Engineer: This site asks a binder to cover greasy side chains while satisfying the charged groups and exposed backbone around them. The target is UPF0235 protein C7378_2053, from Terriglobia.

Target sequence: MSRFKSAENSAELRARLVREGSLILEIKVIPRAPVSGVAERMANGALKIKVAAPPEKGKANDEVCAVLAEYLDVPKRNVEVMLGHTSHQKRVRVVI

Starting nanobody: EVQLVESGGGLVQAGGSLRLSCVASGISLKGRRNAWYRQPPGNERDWVATIYNDVTVEADSVKGRFTVSRDNAKNTLYLQMNSLEPEDTATYYCWDQQKKIWGQGTLVTVSS

Modelled complex:
């Protein structure tokens, strides 16, 4: 299951985003990773996202938004953490 | 001043093809979520296809037959319609999500 490439996983989410105009995503943050990026999509649809940023509050959330914006091909300002600002589990909204 | 103008509609025999155009003025279509809708006679307006950047999605009823595309240099949205059926008869509308505006529509009539 985890053998799928990130580009293939992003295509389904991108299509859903385009069809619906928005997405609500459940994110599990993996902090202090050597490289930031989307690690995998869990069976329940949540995304595991690696962040490299220091543990300082705000920088992890900013990095999550940046990673998702690139993953979904949207401007970063279109990605917002809705819940879980201080948690490893976050709810993020993407609107186009 | 913002306008969407559809063209390319007309009468076509079943099995035929038609390409609709929607030219935008007053806005640039690049990077926008744009869509085609259609309204069959006496019915509600139905979603047909949507494009954002390079990603397209089409309604199940037209998947494999219709393709939405966009030419940013010409500021034009297209709908390529192949294997047309009489049930595709409708007025086709171009839509821009950001401005929430519709075009005037272009009539497509598919005869058997």
């Amino acid at each position: 299951m985890s053998r799928f490439k990130s580009a293939e996983n992003s295509a389904e989410l991108r299509a859903r985003l385009v069809r619906e105009g928005s997405l609500i995503l459940e994110i599990k943050v993996i902090p202090r990773a050597p490289v930031s990026g989307v690690a995998e999509r869990m069976a329940n649809g949540a995304l595991k996202i690696k962040v490299a940023a220091p543990p300082e509050k705000g920088k992890a959330n900013d990095e999550v938004c940046a990673v998702l914006a690139e993953y979904l091909d949207v401007p970063k300002r279109n990605v917002e953490v809705m819940l879980g600002h201080t948690s490893h589990q976050k709810r993020v909204r993407v609107v186009i | 001043e913002v306008q969407l103008v559809e063209s390319g509609g007309g009468l076509v025999q079943a099995g035929g093809s038609l390409r609709l155009s929607c030219v935008a003025s007053g806005i640039s279509l690049k990077g926008r979520r744009n869509a085609w809708y259609r309204q069959p006679p006496g019915n509600e307006r139905d979603w047909v296809a949507t494009i954002y950047n390079d990603v397209t999605v089409e309604a199940d009823s037209v998947k494999g037959r219709f393709t939405v595309s966009r030419d940013n240099a010409k500021n034009t949205l297209y709908l390529q319609m192949n294997s047309l059926e009489p049930e595709d008869t409708a007025t086709y509308y171009c839509w821009d999500q950001q401005k929430k505006i519709w075009g005037q529509g272009t009539l497509v009539t598919v005869s058997s």

Numbering runs sequentially along each chain, without an antibody scheme. What does the binder face?

Analyst: A helical stretch of the target from Arg14 to Glu20, plus loop residues Gly21, Asp73, Val74, Pro75 and Ile96. Every structure and outcome here is a computed prediction, plausible but untested. Swaps are made in the binder and compared with the baseline, the best design so far.

Engineer: What is your verdict on S28T: help, hindrance or neither?

Analyst: Neither, by prediction, so Ser28 stays. Neither serine nor threonine at this CDR1 position makes lasting contact with the target.

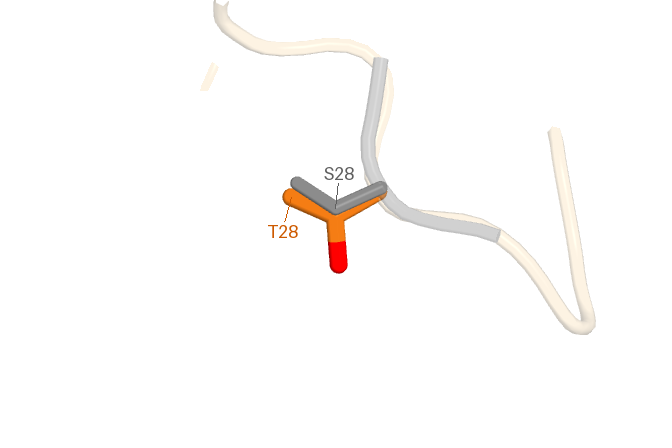
S28T, with no target residue near enough to draw; close-ups show old side chains gray, new ones orange and target residues blue. These views use one predicted model apiece and draw its polar contacts as dashes; the text follows the consensus of the predictions, so the two can differ.

Engineer: How does R33F alter recognition?

Analyst: Predicted recognition worsens sharply, leaving no reliable pose. Arg33, in CDR1, hydrogen-bonds to the target's backbone at Val18 and Arg19 and rests against its Gly21 and Ile96. Phenylalanine's ring cannot donate those bonds, which probably explains the loss.

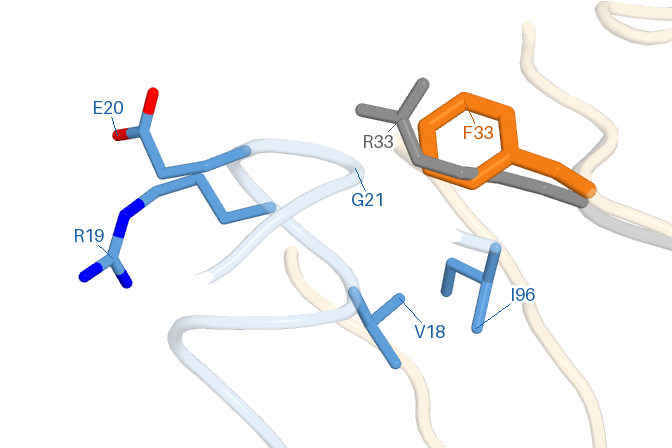
R33F overlaid on the baseline pose, beside target Val18, Arg19, Gly21 and Ile96.

Engineer: Before I order R33W, Y52Q and N53R, do they hurt binding?

Analyst: Yes, predicted binding suffers badly, and the placement becomes uncertain. Besides Arg33, this removes two CDR2 contacts: Tyr52 against the target's Val18, Val74 and Ile96, and Asn53 hydrogen-bonded to Asp73 and its backbone.

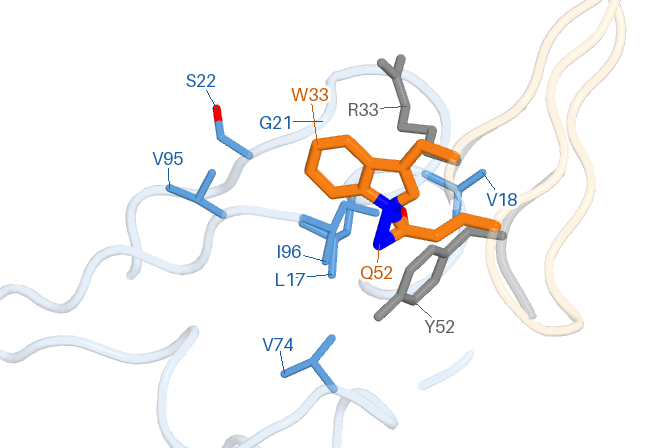
R33W and Y52Q overlaid on the baseline pose, near target Val18, Val74 and Ile96.

Engineer: Consider R33K, Y52F and N53H. Do they raise, lower or preserve binding?

Analyst: They lower it greatly in the model, with no dependable pose. Lysine keeps the charge but lacks arginine's spread of hydrogen-bond donors, phenylalanine drops tyrosine's hydroxyl, and histidine is bulkier than asparagine. Any could be responsible.

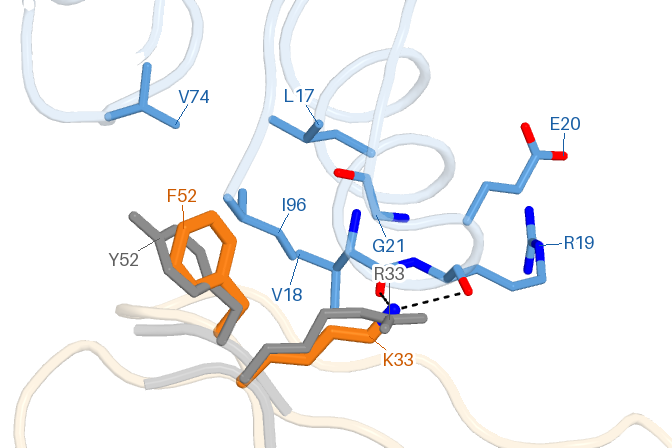
R33K and Y52F with target Val18, Arg19, Val74 and Ile96.

Engineer: Are R33Y, Y52Q and N53Y a help or a hindrance?

Analyst: A large predicted hindrance, without a settled pose. Rings replace two hydrogen-bonding side chains, while glutamine probably covers the target's hydrophobic patch less well than Tyr52.

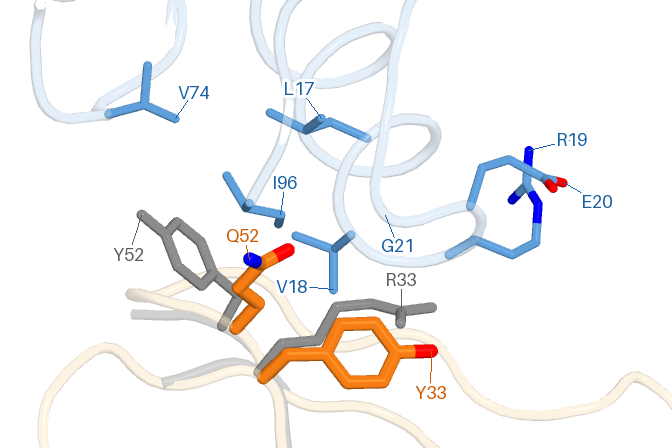
R33Y and Y52Q overlaid on the baseline pose, near target Val18, Arg19 and Ile96.

Engineer: What do Y52T, N53R and V55T do to recognition?

Analyst: It is expected to worsen greatly. Arg33 remains, yet no convincing pose emerges. Val55, in CDR2, lies against the target's Arg14 and Val18, so two threonines may leave too little nonpolar cover, though Asn53 is lost too.

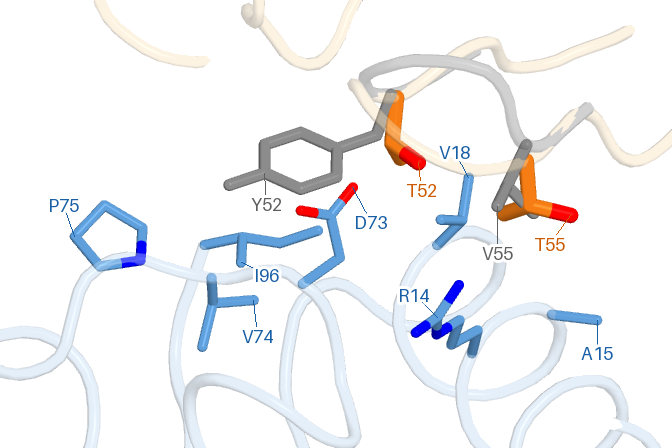
Y52T and V55T overlaid on the baseline pose, near target Arg14, Val18 and Val74.

Engineer: Would R33V, Y52R and V57A hurt?

Analyst: Yes, severely, in a prediction that cannot place the binder reliably. Val57, in CDR2, touches the target's Ala15, Val18 and Arg19. Alanine shortens that reach, Arg33's bonds go, and a charge replaces the ring facing hydrophobic residues.

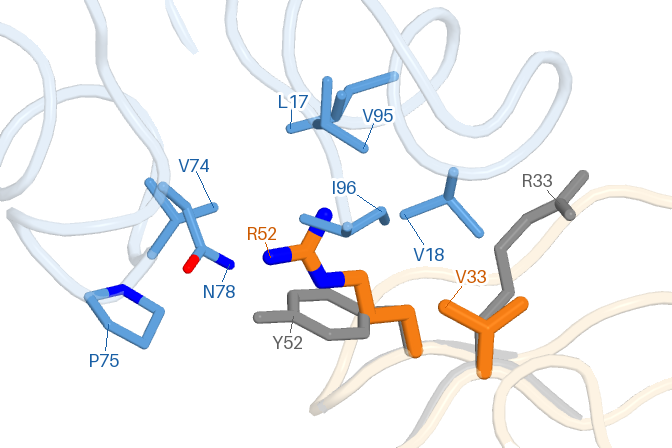
Y52R and R33V overlaid on the baseline pose, near target Val18, Val74 and Ile96.

Engineer: Do R33V, I51F and Q97F raise or lower binding?

Analyst: They lower predicted binding steeply, leaving the pose unresolved. Ile51, in CDR2, only grazes the target's Val18, while Gln97, in CDR3, hydrogen-bonds to its Ile96 backbone. Losing Arg33 could suffice, judging by R33F.

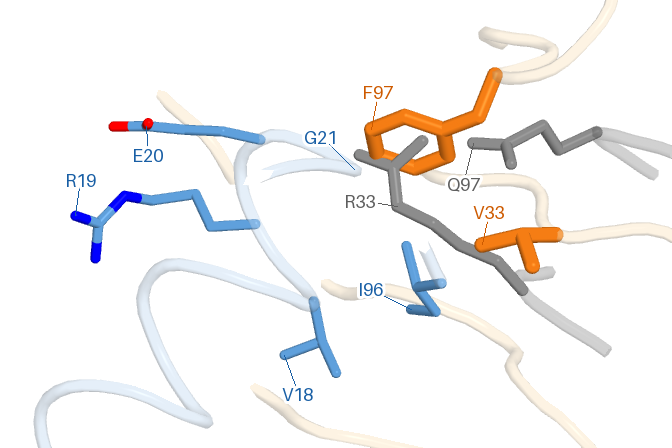
R33V and Q97F with target Val18, Arg19, Gly21 and Ile96.

Engineer: Your verdict on T50V, Y52V and Q97F?

Analyst: A major hindrance in the model, with no trustworthy pose. Thr50, in CDR2, sits against the target's Val18, and valine matches its shape. Shrinking Tyr52 is a likelier culprit, but is not isolated.

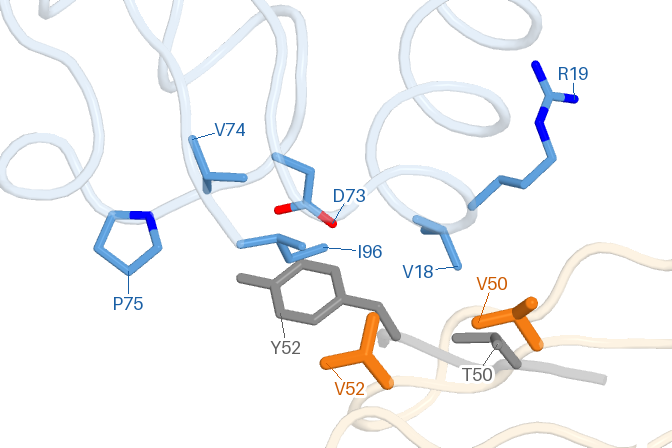
Y52V and T50V with target Val18, Val74 and Ile96.

Engineer: How do N53Q, Q98R and K99D affect recognition?

Analyst: Predicted recognition worsens, so the starting design remains the baseline. Gln53 only brushes the target's Asp73; its extra methylene may misplace the amide that formed the hydrogen bonds. CDR3 positions 98 and 99 make no steady contact before or after.

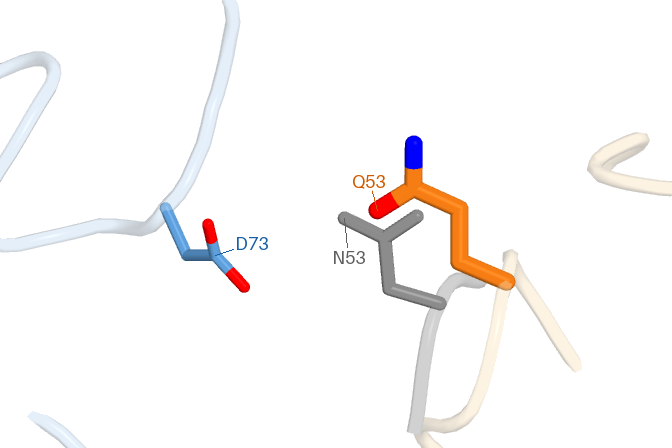
N53Q beside target Asp73.

Engineer: Does Q97F alone hurt binding?

Analyst: No, it is predicted to help, and this variant becomes the baseline. The hydrogen bond to the target's Ile96 backbone disappears and Phe97 gains no stable contact, so the contacts do not explain the improvement.

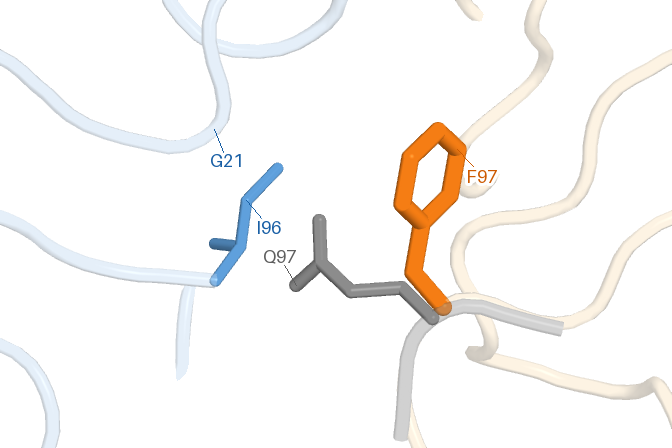
Q97F near target Gly21 and Ile96.

Engineer: Consider N53H. Does it raise, lower or preserve binding?

Analyst: It lowers modelled binding sharply, so Asn53 stays. His53 fails to hold the target's Asp73, and binder Val55 loses its contact with Arg14. The loop may sit poorly with a ring in this setting.

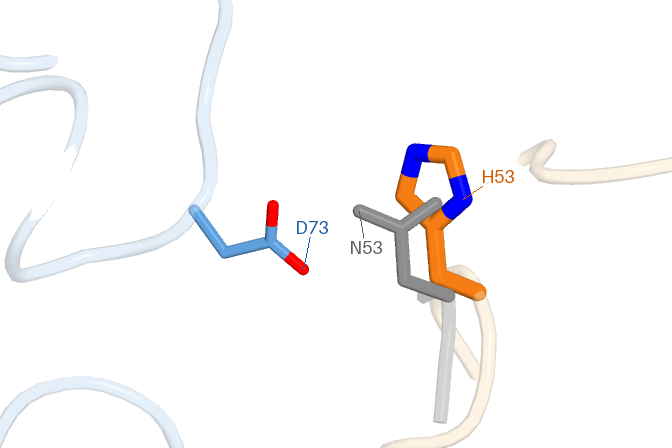
N53H beside target Asp73.

Engineer: Would N53Q, T56A and Q98R help or hinder?

Analyst: Hinder, by prediction, so they are dropped. Gln53 merely skims the target's Arg14 and Asp73, and Val55 again leaves Arg14. Positions 56, in CDR2, and 98 make no lasting contact, which casts suspicion on glutamine.

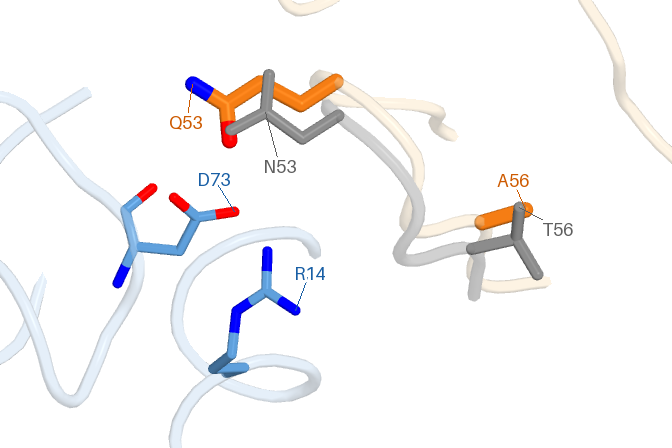
N53Q and T56A with target Arg14 and Asp73.

Engineer: How does recognition respond to I51G, Y52L and N53V?

Analyst: It worsens greatly in the model, and no credible pose survives. Leucine offers less surface than Tyr52 to the target's Val18 and Ile96, valine's side chain cannot hydrogen-bond to Asp73, and glycine may loosen CDR2.

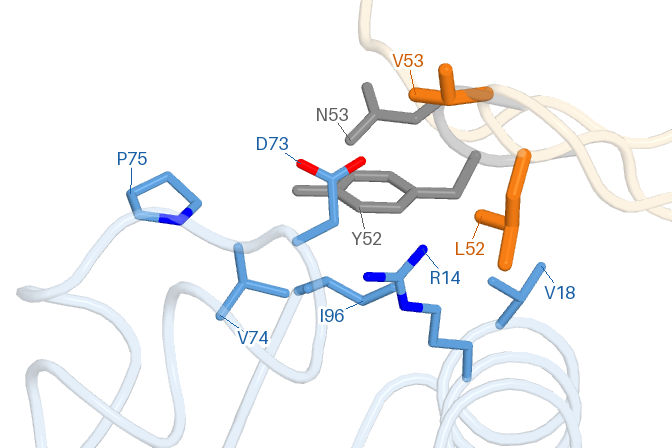
Y52L and N53V overlaid on the baseline pose, near target Val18, Asp73 and Ile96.

Engineer: Before I order R32S, T50V and I51T, do they hurt?

Analyst: No, predicted binding improves, and all three join Phe97 in the baseline. Position 50 still presses on the target's Val18, position 51 still grazes it, and position 32, in CDR1, makes no steady contact. That leaves the gain unexplained and no single swap credited.

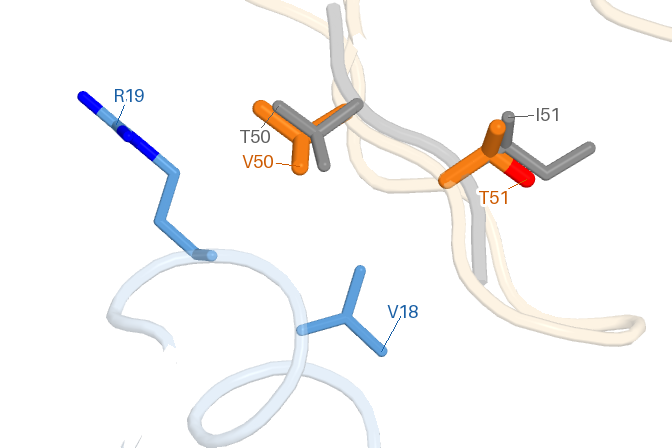
T50V and I51T with target Val18 and Arg19.

Engineer: Do S28T, V50T and N53H raise, lower or preserve binding?

Analyst: They raise it, as modelled, and are kept. His53 retains asparagine's hydrogen bonds to the target's Asp73 and its backbone, and also packs against that residue. The restored Thr50 still meets Val18, while Thr28 has no steady contact. This variant differs from the earlier single N53H variant only by Thr28, Ser32 and Thr51, so histidine's fit seems to depend on one or more of them.

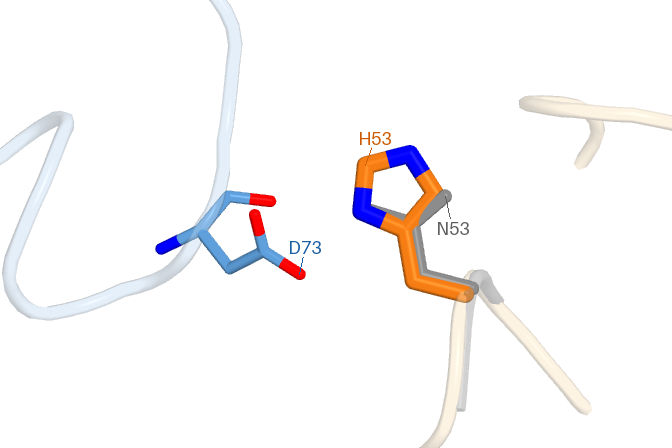
N53H beside target Asp73.

Engineer: Which design is best overall?

Analyst: That last variant, carrying S28T, R32S, I51T, N53H and Q97F. It is predicted to bind far better than the start, with a confidently modelled interface.

Final nanobody: EVQLVESGGGLVQAGGSLRLSCVASGITLKGSRNAWYRQPPGNERDWVATTYHDVTVEADSVKGRFTVSRDNAKNTLYLQMNSLEPEDTATYYCWDFQKKIWGQGTLVTVSS

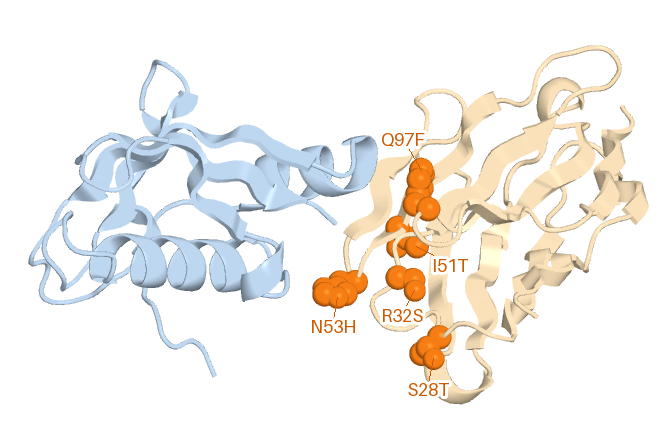
The final complex, with the target pale blue, the binder pale orange and side chains changed from the start as orange spheres.

Engineer: So what does this target want from a binder?

Analyst: The predictions favor Arg33 donating hydrogen bonds to the target's backbone at Val18 and Arg19, and Tyr52's broad ring covering Val18, Val74 and Ile96. Every variant replacing either fares far worse, though Tyr52 is never swapped alone.

Along the target's helix, they favor compact side chains from the binder: threonine or valine at 50, plus Val55 and Val57, with framework Trp47 against Arg19. Binder Asp54 forms a salt bridge with the target's Arg14 in the final model, although it lies near the like-charged Asp73.

Position 53 needs a well-placed hydrogen-bonding partner for Asp73: asparagine, or histidine in a suitable background. Phenylalanine is favored over glutamine at 97, for reasons unclear. The predictions argue against glutamine at 53, against giving up Arg33 or Tyr52, and against assuming a swap behaves alike in every background.